# Shaping a minibinder against a bacterial tRNA-specific adenosine deaminase

The surface covered by this binder was a patchwork of helix, strand and loop on a bacterial tRNA-specific adenosine deaminase, an enzyme that converts adenosine to inosine in tRNA. It mixed greasy and aromatic side chains with polar ones and charges of both signs.

The target sequence: MSAQQADAFWMRQALALAEFAQSQGEVPVGAVLVQGGQRIACGWNRVITDRDPSAHAEVVALRAGAQVLNNYRLLDTTLYVTLEPCPMCAGALVHARVSRVVFAAADPRAGACGSLFNLCRSPLLNHQLQLTGGVLAEESRALLQGFFNVRR

The starting minibinder, 71 residues long: QEGYRMKVELLRDVKTGKKGAKLYRVSRSNGTVSYILIEYDPDNPSIRPTARVISREEAERLLADPRFRRQ

This is the structural model for those sequences.
Amino acid sequence: MSAQQADAFWMRQALALAEFAQSQGEVPVGAVLVQGGQRIACGWNRVITDRDPSAHAEVVALRAGAQVLNNYRLLDTTLYVTLEPCPMCAGALVHARVSRVVFAAADPRAGACGSLFNLCRSPLLNHQLQLTGGVLAEESRALLQGFFNVRR
Amino acid sequence: QEGYRMKVELLRDVKTGKKGAKLYRVSRSNGTVSYILIEYDPDNPSIRPTARVISREEAERLLADPRFRRQ
């Protein structure tokens, strides 16, 4: 399986979690944490469900991954997420020492992995992630657009 | 963006002892399907559930298991 095929495979799983989040009344964002070609954790947006302003899909996946690995440092992991991480989540990825983040849709309003900021690659921080964007971006953007248009 | 439609159905919600499991199916207008298994603590709702995207084969095995029947 090529690297591009593997990235698309995991992003489709993140998209399924995003679709699930929408069904639960959440912003449709999903995430999958992978190590060594194996999924070790999943997350979906739970801010409303848990009454937790930090419960973005990325943070949910990172917390679950930390339990699986029994470590808050998530070495040699890749996080797949359907929307570019915001500053909070980008900071969490840096603190967790995640090796790579792959995102679908860019977030021109709040994205911290290249759009408004680049915390994932900032030389001022003590860890930098590898960064890939645009994987299944069109599908993710369509889901997000449908969510916001309906809720006007 | 037109024509995007999906449906999420709860297929099973099973509580056995201290474990709970919900199996969902995501169906899309293009005919593709995903299955999501949510595992939770029925006695402790403050414990955050975990999720897995599972294969159709695993979902079918769960649906055929008598212990995984709708109450």

On the target, one helical stretch supplied Gln13, Ala16, Leu17, Glu19, Phe20, Gln22 and Ser23. Arg39, Cys42 and Trp44 lay in strands, Arg46, Asp52 and Ala55 in loops, and Asp50, Val60 and Arg63 in other helical segments.

Each mutant of the binder carried one or two replacements and was compared with the incumbent, the best design up to that point. All structures and binding changes here were computed, and none was measured.

## I36E

Here was the deal with I36E, in the binder's third strand: it was predicted to bind worse than the starting design, which remained the incumbent. Neither could be placed reliably on the target, so no contacts explained the difference. Putting a charge where a greasy, strand-friendly isoleucine had been may have cost either packing or folding.

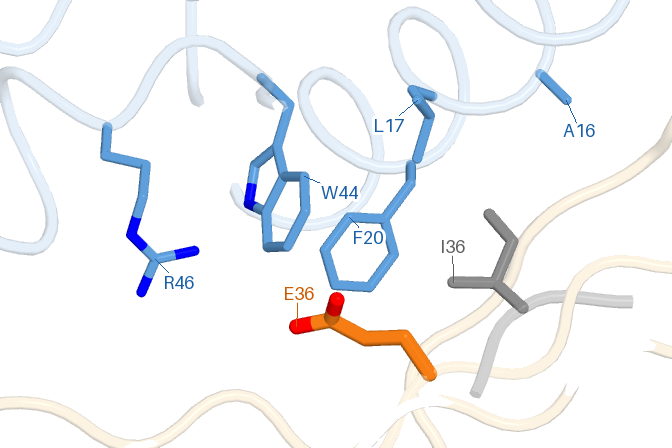
I36E is shown with the old side chain in gray, the new one in orange, and target residues Ala16, Leu17, Phe20, Trp44 and Arg46 in blue. In every panel, a dashed line is a polar contact in that particular model; the text follows the consensus of the predictions, so the two can differ.

## Y24H

Computed scoring placed Y24H above the incumbent. With tyrosine at this second-strand position, the binder had no dependable docking arrangement. With histidine it had one, and His24 rested against the target's Phe20. Histidine keeps a flat ring suited to an aromatic neighbor, and its smaller size may have let the surfaces meet more comfortably. Y24H was carried forward.

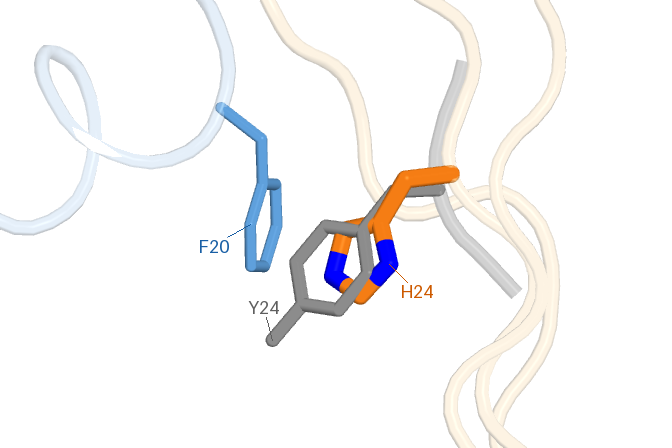
Y24H is shown beside the target's Phe20.

## A51S

The modelled interaction with the target suffered under A51S. Ala51, in the binder's fourth strand, had just grazed the target's Leu17, Cys42 and Trp44, whereas the serine mutant had no settled position. A hydroxyl probably found little in that nonpolar patch to make up for the water it would shed. Alanine stayed.

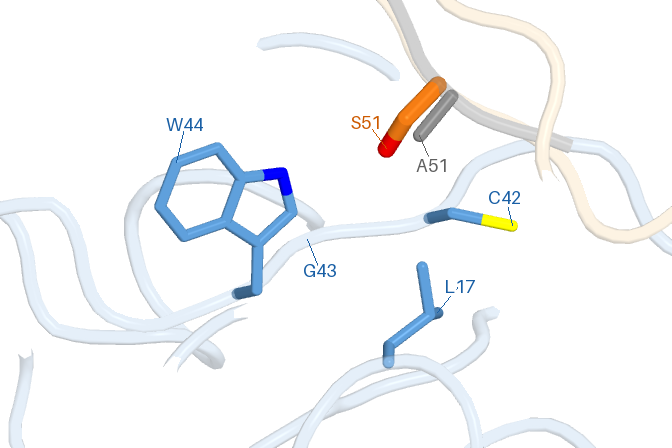
A51S is shown with target residues Leu17, Cys42, Gly43 and Trp44.

## R28H and I38L

The mutant combining R28H and I38L showed poorer predicted binding and was dropped. In the binder's second strand, Arg28 had lain against the target's Glu19 and formed a salt bridge with it, while Ile38 in the third strand had met the target's Phe20. The mutant could not be docked with confidence. Histidine is shorter than arginine and usually uncharged, and leucine branches differently from isoleucine, so either replacement could have been responsible.

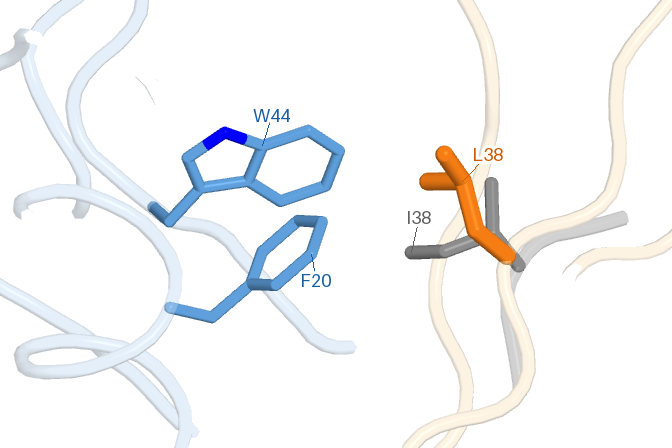
I38L is shown with target residues Phe20 and Trp44.

## H24I and R28H

The story with H24I plus R28H was one of far worse predicted binding. The binder's His24 had leaned on the target's Phe20, and its Arg28 had paired with Glu19, but no trustworthy complex emerged once both were replaced. Losing a ring and a positive charge from the same strand plausibly weakened two contacts at once, though their shares could not be separated. The incumbent stood.

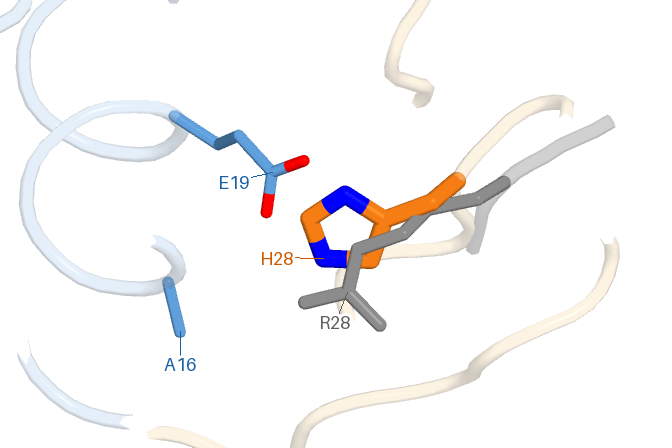
R28H is shown near target residues Ala16 and Glu19, with the mutant laid onto the earlier design's pose.

## V8R and R48M

The calculation put V8R with R48M far below the incumbent. Val8, in the binder's first strand, had nestled against the target's Phe20 and Ser23. The binder's loop residue Arg48 had formed salt bridges to the target's Asp50 and Asp52 and touched Arg46 and Val60, despite the nearby positive charges of Arg46 and Arg63.

The mutant had no reliable placement and was discarded. One replacement put a long, charged side chain at a compact nonpolar contact, and the other removed the charge serving two aspartates. Either could have done the damage.

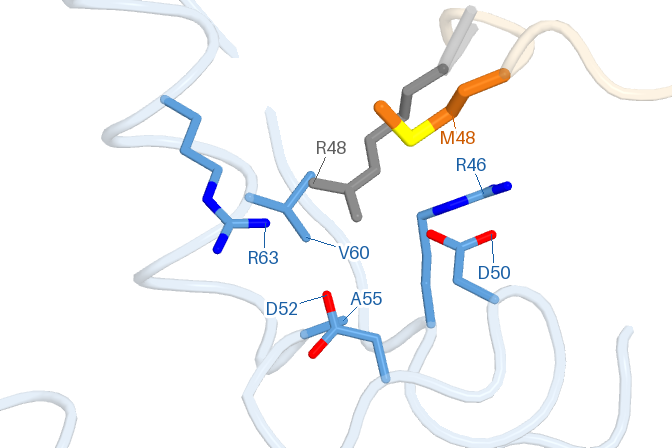
R48M is shown among target residues Arg46, Asp50, Asp52, Ala55, Val60 and Arg63.

## Y4Q

The predicted interaction suffered badly with Y4Q. Tyr4, in a loop near the binder's N-terminus, had made a hydrogen bond to the target's Glu19, and with glutamine there the docking became uncertain. Glutamine can donate hydrogen bonds too, so tyrosine's reach and rigid ring may have mattered as well as its polarity. Tyrosine was kept.

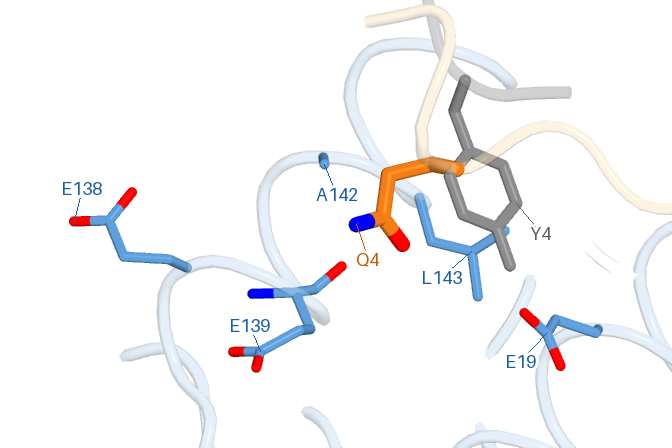
Y4Q is overlaid on the earlier design's pose, with target residues Glu19, Glu138, Glu139, Ala142 and Leu143.

## Y4I

The Y4I mutant showed much poorer computed binding and was set aside. Isoleucine's side chain could offer no hydrogen bond to the target's Glu19, and again no convincing complex formed. Neither a polar nor a greasy substitute had sufficed, which suggested that this position benefited from a hydroxyl held out on a ring.

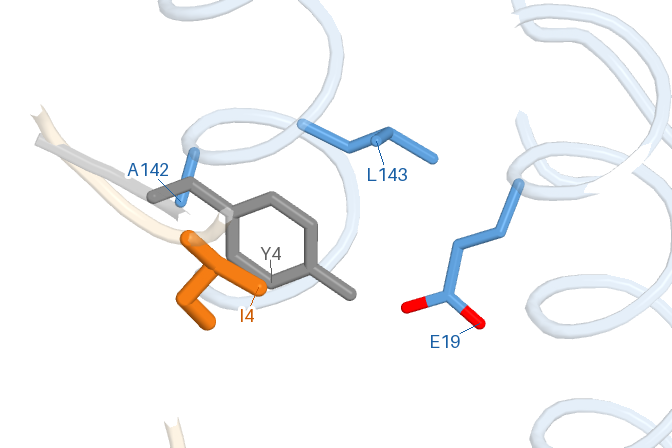
Y4I is overlaid on the earlier design's pose, with target residues Glu19, Ala142 and Leu143.

## M6W and A51V

As for M6W with A51V, this mutant was expected to bind far worse than the incumbent. The binder's first-strand Met6 had lain across the target's Glu19 and Gln22, while Ala51 had skimmed Leu17, Cys42 and Trp44. The mutant's position on the target was unresolved. Both replacements added bulk, a broad double ring in one case and a fork next to the backbone in the other, so crowding at either site was plausible. Neither was retained.

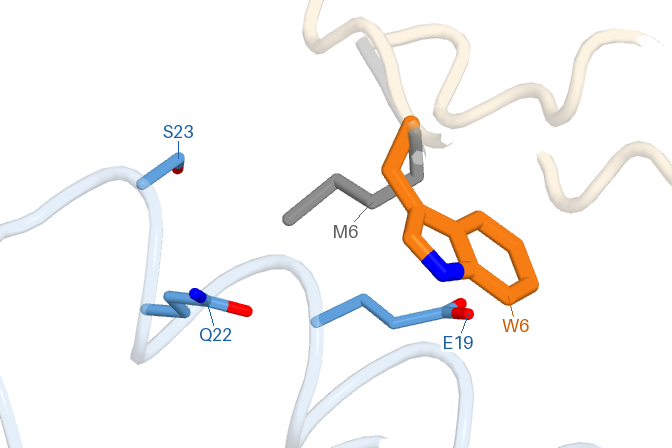
M6W is shown with target residues Glu19, Gln22 and Ser23, using the earlier design's pose.

## V26I

Scoring of the modelled complex placed V26I above the incumbent. Val26, in the binder's second strand, had touched the target's Glu19. Isoleucine kept that contact and also reached Ala16, while elsewhere the binder's Ile36 lost its contacts with the target's Leu17 and Phe20. One extra carbon probably filled a small gap against the helix while preserving the branched shape that suits a strand. V26I joined Y24H in the incumbent.

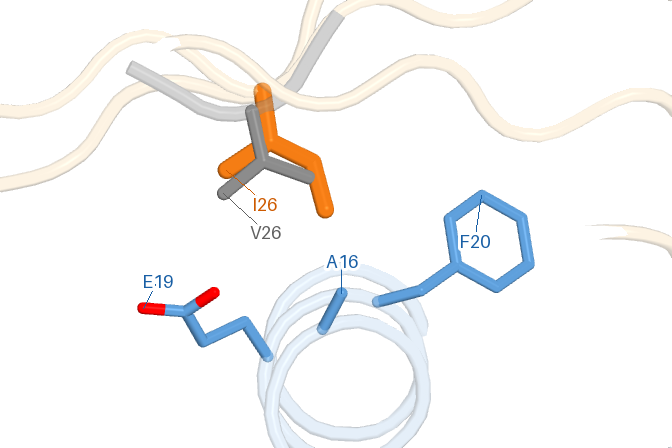
V26I is shown with target residues Ala16, Glu19 and Phe20.

## P49L and A51L

The computed interaction weakened with P49L and A51L together. In the binder's loop, Leu49 only brushed the target's Arg46, as proline had. Leu51 pressed against the target's Leu17, Phe20, Cys42 and Trp44, going well beyond alanine's light touch. Meanwhile, the binder's Arg48 lost its salt bridge to Asp50 and no longer lay against the like-charged Arg46.

More packing at one spot had come with a disturbance at another, perhaps from leucine's bulk or from the loss of proline's stiffness in the loop. The incumbent was unchanged.

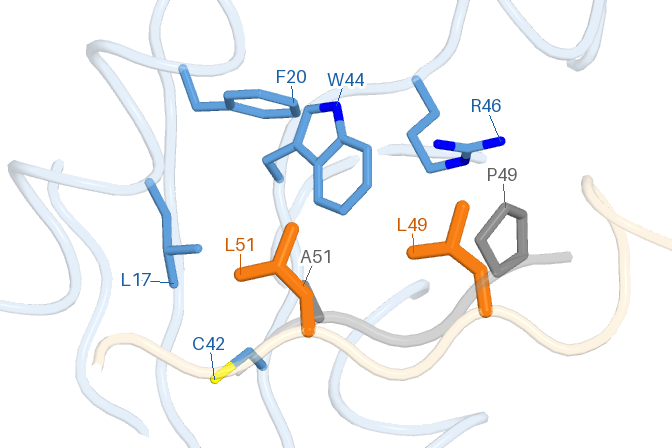
A51L and P49L are shown with target residues Leu17, Phe20, Cys42, Trp44 and Arg46.

## E2N

The E2N mutant showed better predicted binding and became the incumbent. Neither glutamate nor asparagine at this binder loop position kept up any contact with the target. The replacement removed a negative charge, but the contacts did not explain the gain.

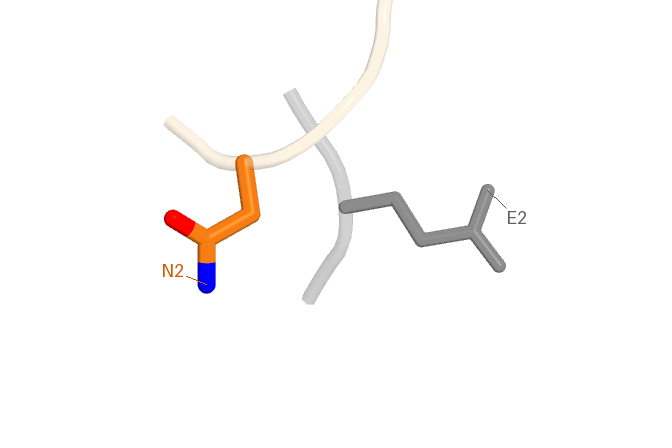
E2N is shown with no target residue close enough to be drawn.

## A51L

The verdict on A51L alone was far worse predicted binding. Alanine's faint contacts with the target's Leu17, Cys42 and Trp44 gave way to a complex too uncertain to interpret. With the binder's Pro49 untouched, this loss belonged to leucine, which was probably too large for the space even though its greasy character matched the patch. It was not adopted.

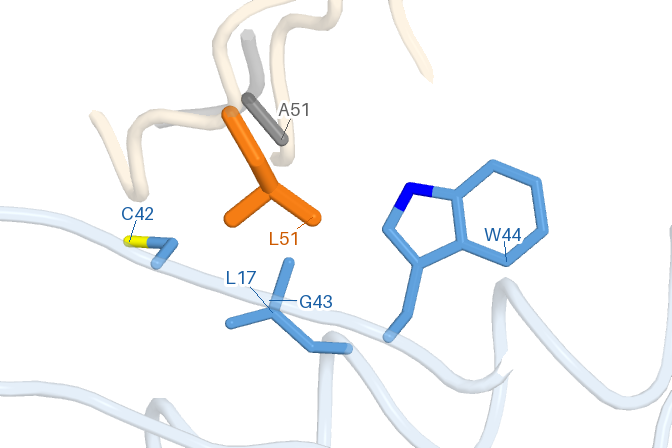
A51L is laid onto the earlier design's pose beside target residues Leu17, Cys42, Gly43 and Trp44.

## Y4V and H24L

The prediction ranked Y4V with H24L far below the incumbent. The pair removed both the binder hydroxyl that had bonded to the target's Glu19 and the ring that had met Phe20, and no dependable docking remained. The earlier Tyr4 mutants made Y4V a reasonable suspect, leaving the cost of H24L unknown. Both were left behind.

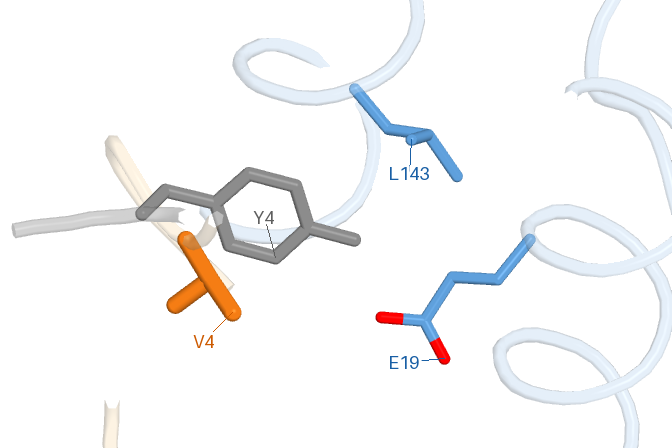
Y4V is shown on the earlier design's pose with target residues Glu19 and Leu143.

## N2E and A51P

The modelled interaction benefited from N2E with A51P, and this mutant became the incumbent. The binder's restored Glu2 had no lasting target contact, just like the asparagine it replaced. Pro51, however, sat firmly against the target's Leu17, Cys42 and Trp44, which alanine had only grazed.

Because N2E undid E2N, this design differed from the earlier V26I incumbent only by A51P, and it outranked that design's successor. The comparison pointed to proline. Its compact ring likely added nonpolar surface close to the backbone without projecting as far as leucine.

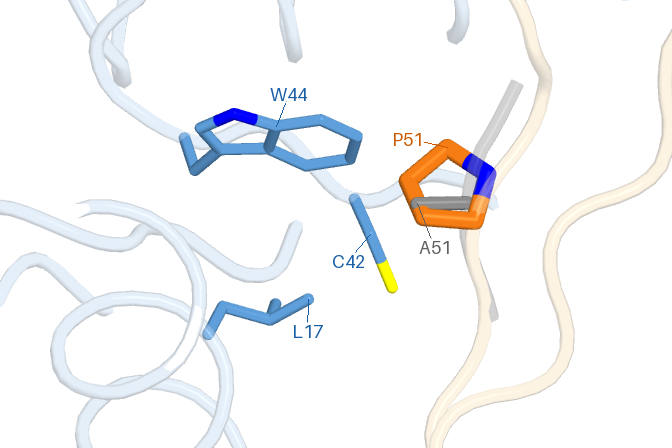
A51P is shown with target residues Leu17, Cys42 and Trp44.

## R52Y

The R52Y mutant showed essentially unchanged predicted binding, so the incumbent kept arginine. In the binder's fourth strand, Arg52 had rested against the target's Arg39 despite their like charges. Tyrosine preserved the contact without the repulsion, and the binder's Tyr4 gained a contact with the target's Leu143. These changes brought no clear advantage, possibly because water already softened the repulsion between the arginines.

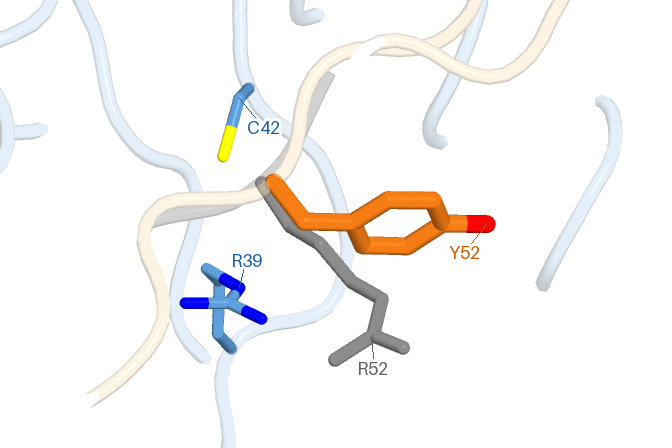
R52Y is shown with target residues Arg39 and Cys42.

## P51I

Here was the deal with P51I: it was predicted to bind far worse, and proline stayed. The binder's Ile51 kept contact with the target's Leu17 and Trp44 but traded Cys42 for Phe20. Elsewhere, binder residues Tyr4, Ile36 and Pro49 gained packing against the target's Leu143, Phe20 and Arg46, respectively.

The added contacts did not account for the loss. Isoleucine's bulk may have nudged the binder into a less favorable seat, or proline's constraint on the backbone may have been missed.

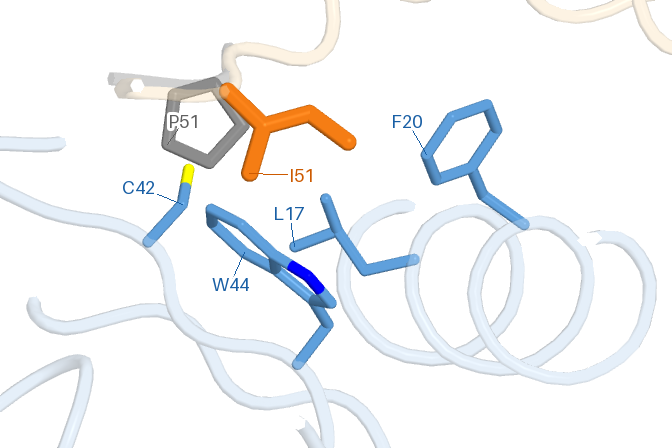
P51I is shown with target residues Leu17, Phe20, Cys42 and Trp44.

## Y24H, V26I and A51P together

The best design overall carried Y24H, V26I and A51P. Its predicted binding was far better than that of the starting design, and its interface was modelled with confidence.

Its sequence: QEGYRMKVELLRDVKTGKKGAKLHRISRSNGTVSYILIEYDPDNPSIRPTPRVISREEAERLLADPRFRRQ

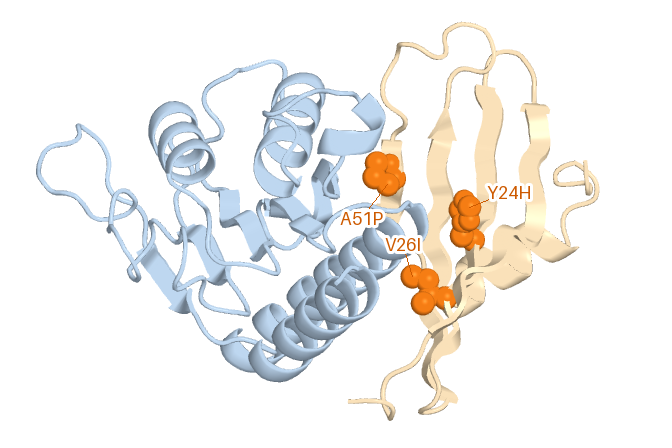
The whole final complex is shown with the target in pale blue, the binder in pale orange, and the side chains that differ from the start as orange spheres.

## What this target wants from a binder

Along the target's helix, the predictions favored closely fitted side chains of moderate size. The target's Phe20 was met by the binder's Val8, His24 and Ile38, with histidine preferred over tyrosine at position 24. The target's Ala16 was covered by Ile26, which outdid valine, and by Ile36. Its Glu19 took a hydrogen bond from the binder's Tyr4, a salt bridge from Arg28, and packing from Met6 and Ile26.

At the target's Leu17, Cys42 and Trp44, the predictions favored a compact, nonpolar residue at binder position 51, with proline the best of those tried. Nearby, the binder's Val53, never varied, covered the target's Gln13 and Leu17, and position 52 accepted arginine or tyrosine. The binder's Arg48 supplied a positive charge for the target's Asp50 and Asp52. The case for keeping Met6, Val8, Arg28, Ile38 and Arg48 was less direct, since each was replaced only alongside another residue.

The predictions argued against giving up the binder's Tyr4, putting glutamate at position 36, or placing serine or a bulky branched side chain at position 51. Leucine and isoleucine there could reach the target's Phe20 and still fared worse, suggesting that a comfortable fit mattered more than extra contact.